# Designing a minibinder against a bacterial zinc ABC transporter substrate-binding protein

How do you cover a greasy patch of protein without stranding the polar groups around it? This site on a bacterial zinc ABC transporter substrate-binding protein mixes helical leucines with basic side chains and loops rich in serine, proline and glycine. A binder has to fit that surface while compensating any polar group it takes away from water.

The target sequence is: MYAATLSAIYDWLVALELPAVLLQPRGVDAHEVLLNVRMVQRAAQARRVIAVGGGLESYLPILERALGSRCPPIMRLTVHLQPPPHDLHIWLDLAYARQSCTWLMRWAQMDGLATRAVRPAWRRVQLLFRHLEVRRDVLRSHLQGKYYLAQHDAYRPLTRSLGMQSLGSLQPDEEQSPSLPRLKHLLEQARRVPLVGVLSAAPGGIAATVARHLGVPMIIADTLEQPVPERDYFQRYAALLTALQRLAR

The starting binder, 71 residues long, is: SDDDIDASLRAALAELISQFPEFPNNPKLVALFKKNGYLDPDSDDPEEGKPNIKPEDYEKALEQIITIIEQ

Predicted structure:
């Protein structure tokens, strides 16, 4: 059984027909998770912990100390993917996501978990990624060279694959509004570039007001960072691409 | 929910207002808020600068503040 630190990793494992448990609590972004006793217990029973790494799960050093010699191997996907610095939302880049699933298959084969069900599941997962990649490429043909603002910019791995550039976050810290000089600077930059929208994971904050002020749409763009009942990574990614189509209009 | 959205907008307003130079006595901000009925137009008490903005006006007030910031 693999312990996933993130719901996207959990969804990949499930789609591959691999036994999985999720460490991430409901309603908490992966980078905000604090270690609790249940997480330690689940990790202790796992064959491997599958993590993003690179500092995303700030609790990983604490988990390693708590388990000591009992700690299973922690597989940090960023070690294998080597994303640009600070681009830790790797699950939003379809190339990184597909490559992550290739590593999951390699570890499953090493661990003797490659059952009869896993090979057809691998083929289905590859087709799911290809479908999303085709949709992403169509969207890229419209968004290449465009700019966006975000309430909190988790989107760079996706938007880079669309050929877009971020002007930055309106609210870099979840509990802190931007400084007035920073907000003025962002507004001035936004008027000098082909800005197509403002992205936010949720309604609220100043994102909608800033978008209206600048004459661009505000898009509710799922970060895929929190678990959502009844919808998996692939369904949610497809919905995210659909939501971003409004930027191309 | 709508209550969660309103709470988030109120928090954003309060945070931006608190960052204005000379708050709560900033002349442009006070004049704007008195004009919109968020402050008592007849009050001379500088420590009565806590605006009363209704949820229906949060987005309008944010837009007005953003306009002041940009200029």
């Amino acid at each position: 059984m693999y312990a996933a630190t993130l719901s996207a990793i959990y969804d990949w494992l499930v789609a591959l027909e691999l036994p999985a448990v999720l460490l991430q609590p409901r309603g908490v972004d992966a980078h905000e998770v604090l270690l609790n006793v249940r997480m330690v217990q689940r990790a202790a029973q796992a064959r491997r912990v599958i993590a993003v790494g690179g500092g995303l799960e700030s609790y990983l050093p604490i988990l390693e100390r708590a388990l000591g010699s009992r700690c299973p191997p922690i597989m940090r996907l960023t070690v294998h993917l080597q994303p640009p610095p600070h681009d830790l939302h790797i699950w939003l880049d379809l190339a990184y996501a597909r490559q992550s699933c290739t590593w999951l298959m390699r570890w499953a084969q090493m661990d003797g978990l490659a059952t009869r069900a896993v090979r057809p599941a691998w083929r289905r997962v590859q087709l799911l990624f290809r479908h999303l990649e085709v949709r992403r490429d169509v969207l890229r043909s419209h968004l290449q060279g465009k700019y966006y603002l975000a309430q909190h910019d988790a989107y760079r791995p996706l938007t880079r694959s669309l050929g877009m550039q971020s002007l930055g976050s309106l609210q870099p810290d979840e509990e802190q509004s931007p400084s007035l000089p920073r907000l003025k600077h962002l507004l001035e930059q936004a008027r000098r570039v082909p800005l197509v929208g403002v992205l936010s994971a949720a309604p609220g904050g100043i994102a909608a007001t800033v978008a209206r002020h600048l004459g661009v749409p505000m898009i509710i763009a799922d970060t895929l960072e929190q678990p959502v009942p009844e919808r998996d990574y692939f369904q949610r990614y497809a919905a995210l691409l659909t939501a971003l189509q409004r930027l191309a209009r | 929910s709508d209550d969660d959205i309103d709470a988030s907008l109120r928090a954003a307003l309060a945070e931006l207002i608190s960052q204005f130079p000379e708050f709560p006595n900033n002349p442009k901000l006070v004049a704007l808020f008195k004009k919109n009925g968020y402050l008592d137009p007849d009050s001379d008490d500088p420590e009565e600068g806590k605006p009363n903005i209704k949820p229906e006006d949060y987005e309008k007030a944010l837009e007005q503040i953003i306009t002041i910031i940009e200029q």

All structures and outcomes here are computed predictions, and none comes from an experiment. Each mutation is made in the binder and compared with the parent sequence, meaning the best design up to that round.

## Round 1: F20D

Binder F20 sits in helix 1. The starting design has no reliably modelled placement on the target, so its contacts are unknown. With aspartate here, the design ranks worse.

The mutant cannot be placed reliably either. Trading an aromatic ring for a charge may remove useful hydrophobic packing, but there are no contacts to confirm it.

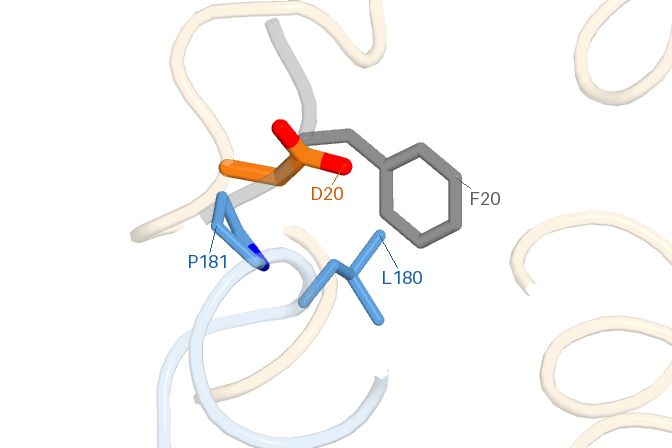
F20D near target L180 and P181, with the old binder laid onto the new pose, the old side chain in gray, the new one in orange and target residues in blue. In every panel, a dashed line is a polar contact in that particular model; the text goes by what most predictions agree on, which may be fewer bonds.

## Round 2: I66L

This mutation moves the side-chain branch of I66, a helix 4 residue with no assignable contacts. The result is a better predicted binder and becomes the parent sequence.

The complex now has a credible geometry, with L66 nestled against target L183, L187, T209, V210 and H213. Since the two isomers are similarly hydrophobic, shape is the likely explanation, perhaps helped by leucine's greater preference for helices.

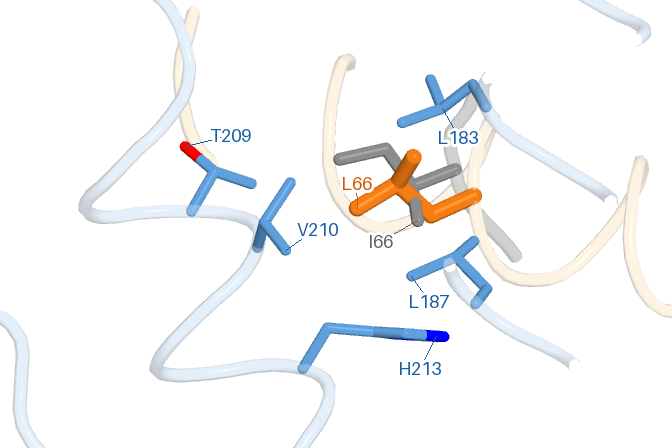
I66L among target L183, L187, T209, V210 and H213.

## Round 3: E70L

E70, in helix 4, rests against target L187, forms a salt bridge with R191 and hydrogen-bonds to H213. Replacing it with leucine brings a large predicted loss.

The binder's placement becomes uncertain again. Leucine could in principle preserve the nonpolar contact, but it offers neither charge nor hydrogen bonding, which suggests that glutamate's polar tip matters.

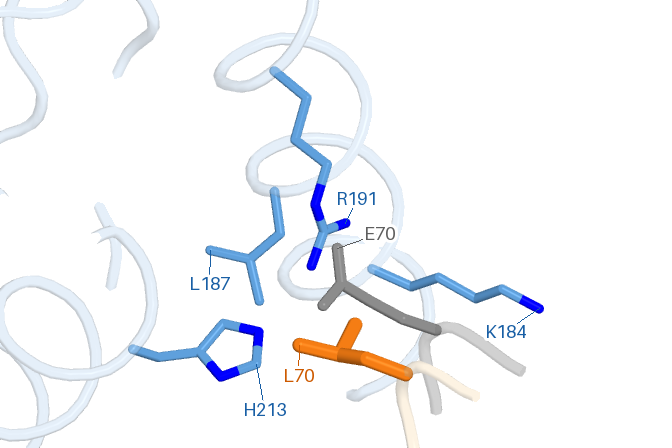
E70L with target K184, L187, R191 and H213.

## Round 4: S8D

In helix 1, S8 lies against target G204 and hydrogen-bonds to the backbone of G205. Aspartate in its place is expected to hurt.

No dependable pose emerges. A small hydroxyl can approach a glycine loop closely and either donate or accept a hydrogen bond, whereas a carboxylate only accepts and is probably costlier to bury there.

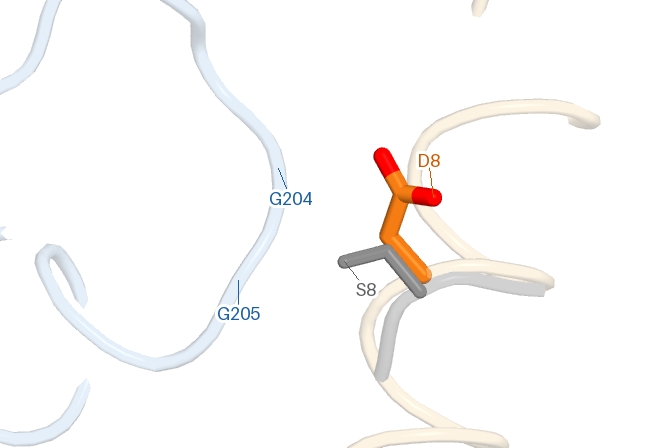
S8D beside target G204 and G205.

## Round 5: L16V

Valine replaces L16, a helix 1 residue in contact with target L180 and L183. The variant is a poorer predicted binder.

Its docking is too uncertain to read contacts from. Valine is shorter and branches next to the backbone, so it may both fall short of the target leucines and weaken the helix.

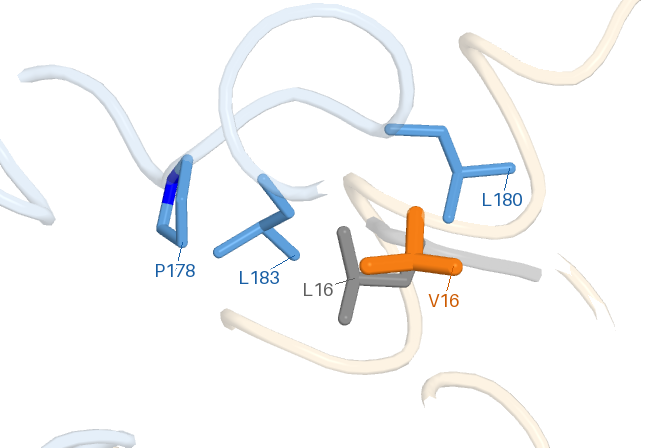
L16V with target P178, L180 and L183.

## Round 6: E15S

E15, also in helix 1, leans on target S177. With serine here the design ranks far better, and the mutation is carried forward.

S15 makes a hydrogen bond to target S177. The likely benefit is that a short, neutral side chain finds a specific partner where a long, charged one merely made contact.

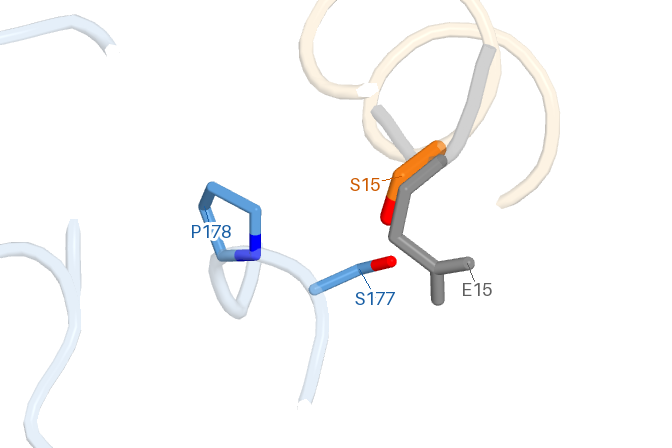
E15S next to target S177 and P178.

## Round 7: L16M

In the current parent sequence, L16 fits against target P178, L180 and L183. Changing it to methionine gives a far poorer predicted binder.

M16 only grazes target S177, P178, L180, L183 and I206. Binder Q19 also loses its hydrogen bond to the P178 backbone and its packing against L180. Together with the valine result, this suggests that the position needs leucine's particular shape as well as its hydrophobicity.

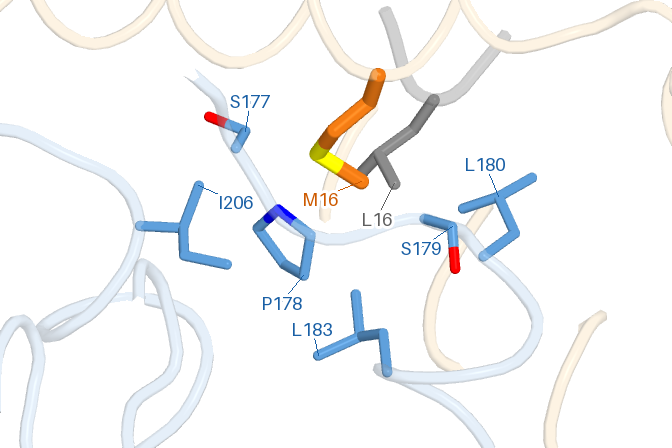
L16M surrounded by target S177, P178, S179, L180, L183 and I206.

## Round 8: I69L

I69, in helix 4, contacts target L180 and K184, and its backbone hydrogen-bonds to K184. The switch to leucine is a predicted loss.

L69 reaches target L180, L183, K184 and L187 but lacks the hydrogen bond, while binder E63 shifts its packing from target H213 to T209. The helix may be sitting less favorably. Touching more residues does not guarantee a better fit.

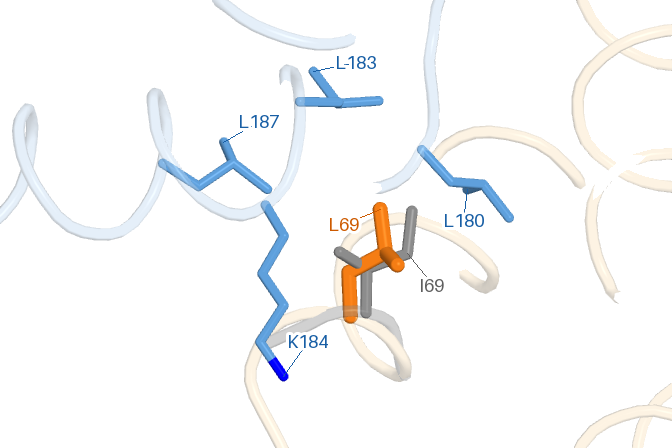
I69L with target L180, L183, K184 and L187.

## Round 9: Q71E

The binder's terminal residue, Q71, only brushes target K184. With glutamate the design ranks about the same, so the parent sequence stays.

E71 remains just as marginal, forming no salt bridge. Elsewhere, binder S15 gains packing against target S177, and binder L66 loses it against L183. A chain end may be too mobile to benefit from a nearby opposite charge.

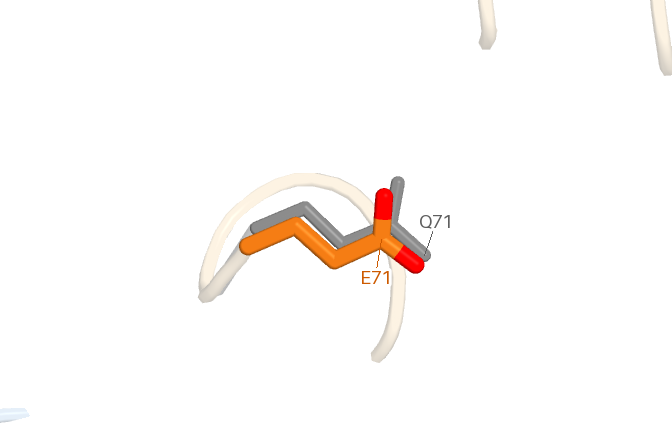
Q71E, with no target residue close enough to draw.

## Round 10: K50L

K50 lies in helix 3 and has no persistent contact with the target. Leucine here yields a predicted gain and joins the parent sequence.

L50 makes no lasting contact either, so the interface does not explain the result. An effect on the binder's own fold is possible.

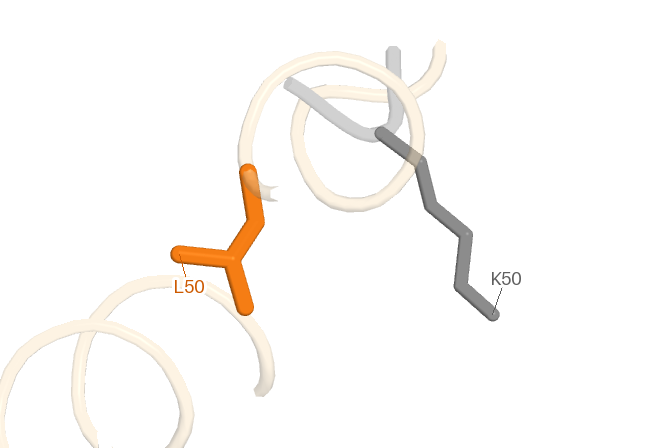
K50L, with the old binder laid onto the new pose and no target residue near enough to show.

## Round 11: K35E

This mutation reverses the charge of K35, a helix 2 residue without a steady partner on the target. The ranking is essentially unchanged, and lysine is kept.

E35 does not engage the target either, as might be expected of an exposed position that tolerates both charges.

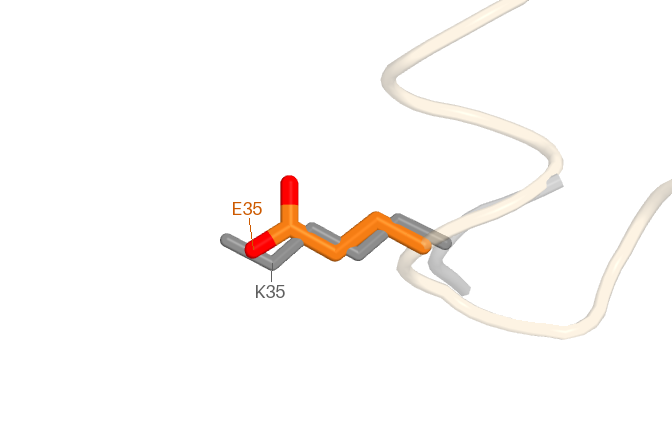
K35E, with no target residue in drawing range.

## Round 12: I69A

Binder I69 now touches target L180, L183 and K184, still with its backbone hydrogen bond to K184. Trimming it to alanine is expected to hurt.

A69 keeps the hydrogen bond but loses the packing. Since leucine also ranks worse, both the bulk and the shape of isoleucine appear to count.

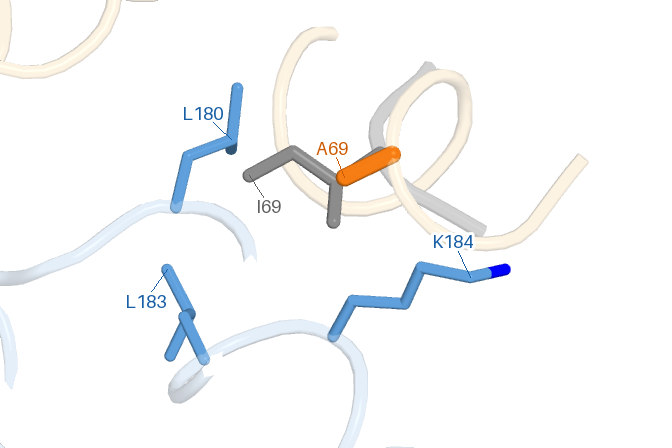
I69A near target L180, L183 and K184.

## Round 13: E70Q

Glutamine removes the charge from E70, which touches target L187, pairs with R191 and hydrogen-bonds to H213. This variant ranks worse.

Q70 keeps the same partners, but the salt bridge becomes a hydrogen bond. Binder F23 gains contact with target P181, and binder E63 a hydrogen bond to H213. Binder I69 trades target L180 for L187 and loses its backbone bond to K184. Despite these shifts, a simple reading fits both mutations at position 70: hydrogen bonding helps, and negative charge helps further.

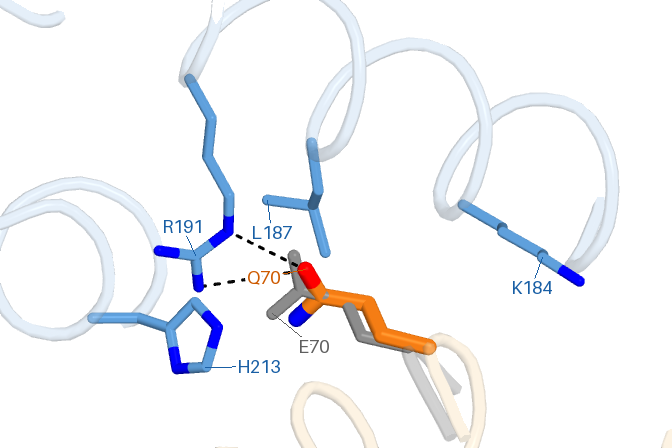
E70Q with target K184, L187, R191 and H213.

## Round 14: F23H

F23 sits in a binder loop, against target L180. Histidine makes the design a better predicted binder and is retained.

H23 keeps the L180 contact, while binder I69 gains target L187 and loses its backbone bond to K184. These changes offer no clear explanation, though a smaller, more polar ring may suit the edge of the interface.

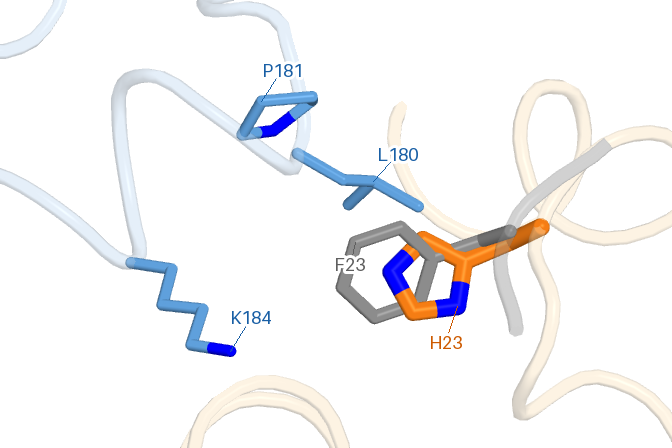
F23H beside target L180, P181 and K184.

## Round 15: F20W

Tryptophan enlarges the ring of F20, which in this parent sequence lies against target L180. The predicted loss is large.

W20 still touches L180, but binder S15 loses its hydrogen bond to target S177, and binder L16 comes into contact with that serine. The extra bulk probably displaces helix 1. With aspartate also ranking worse, this position seems to need a hydrophobic group of limited size.

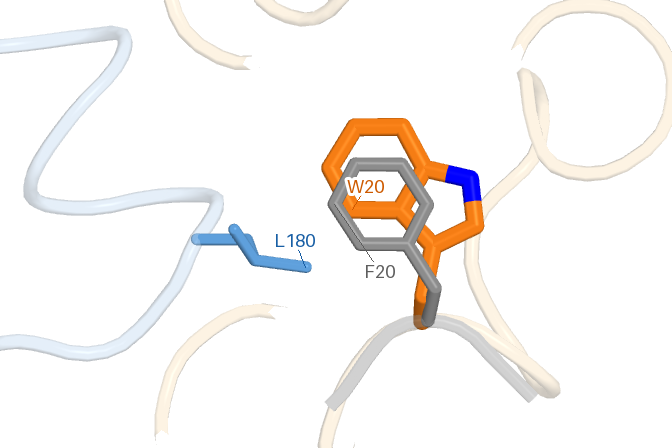
F20W against target L180.

## The best design and what this target wants

The top-ranked design carries E15S/F23H/K50L/I66L. It ranks far better than the start, and its interface is predicted with confidence.

Its sequence is: SDDDIDASLRAALASLISQFPEHPNNPKLVALFKKNGYLDPDSDDPEEGLPNIKPEDYEKALEQILTIIEQ

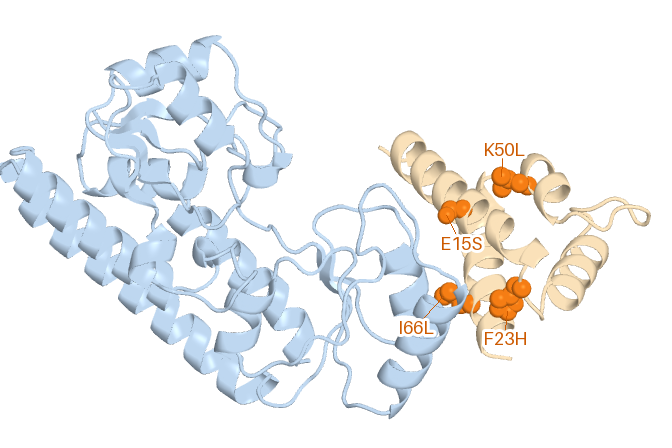
The whole final complex, with the target in pale blue, the binder in pale orange and side chains that differ from the start as orange spheres.

The predictions favor a closely fitted hydrophobic center built from binder helices 1 and 4. L16 and F20 cover target L180, with L16 also reaching L183. Binder L66 spans target L183, L187, T209, V210 and H213, while binder I69 meets L183, K184 and L187. Branching preferences are local: leucine is favored at 66 and isoleucine at 69.

Along the target's loops, the models favor neutral polar side chains. Binder S8 bonds to the G205 backbone, S15 to S177, and Q19 to the backbone of P178 and L180. Facing the target's basic residues, the design uses acids: E70 pairs with R191, and E59 and E63 with R212. Binder Q19, E59 and E63 are untested by mutation, as are I5 and L62, which touch target P203 and T209 respectively. Histidine at 23 and leucine at 50 are also preferred, for less certain reasons.

The predictions argue against acids at binder positions 8, 15 and 20, against removing the charge at 70, and against treating hydrophobic residues as interchangeable at 16, 20, 66 and 69.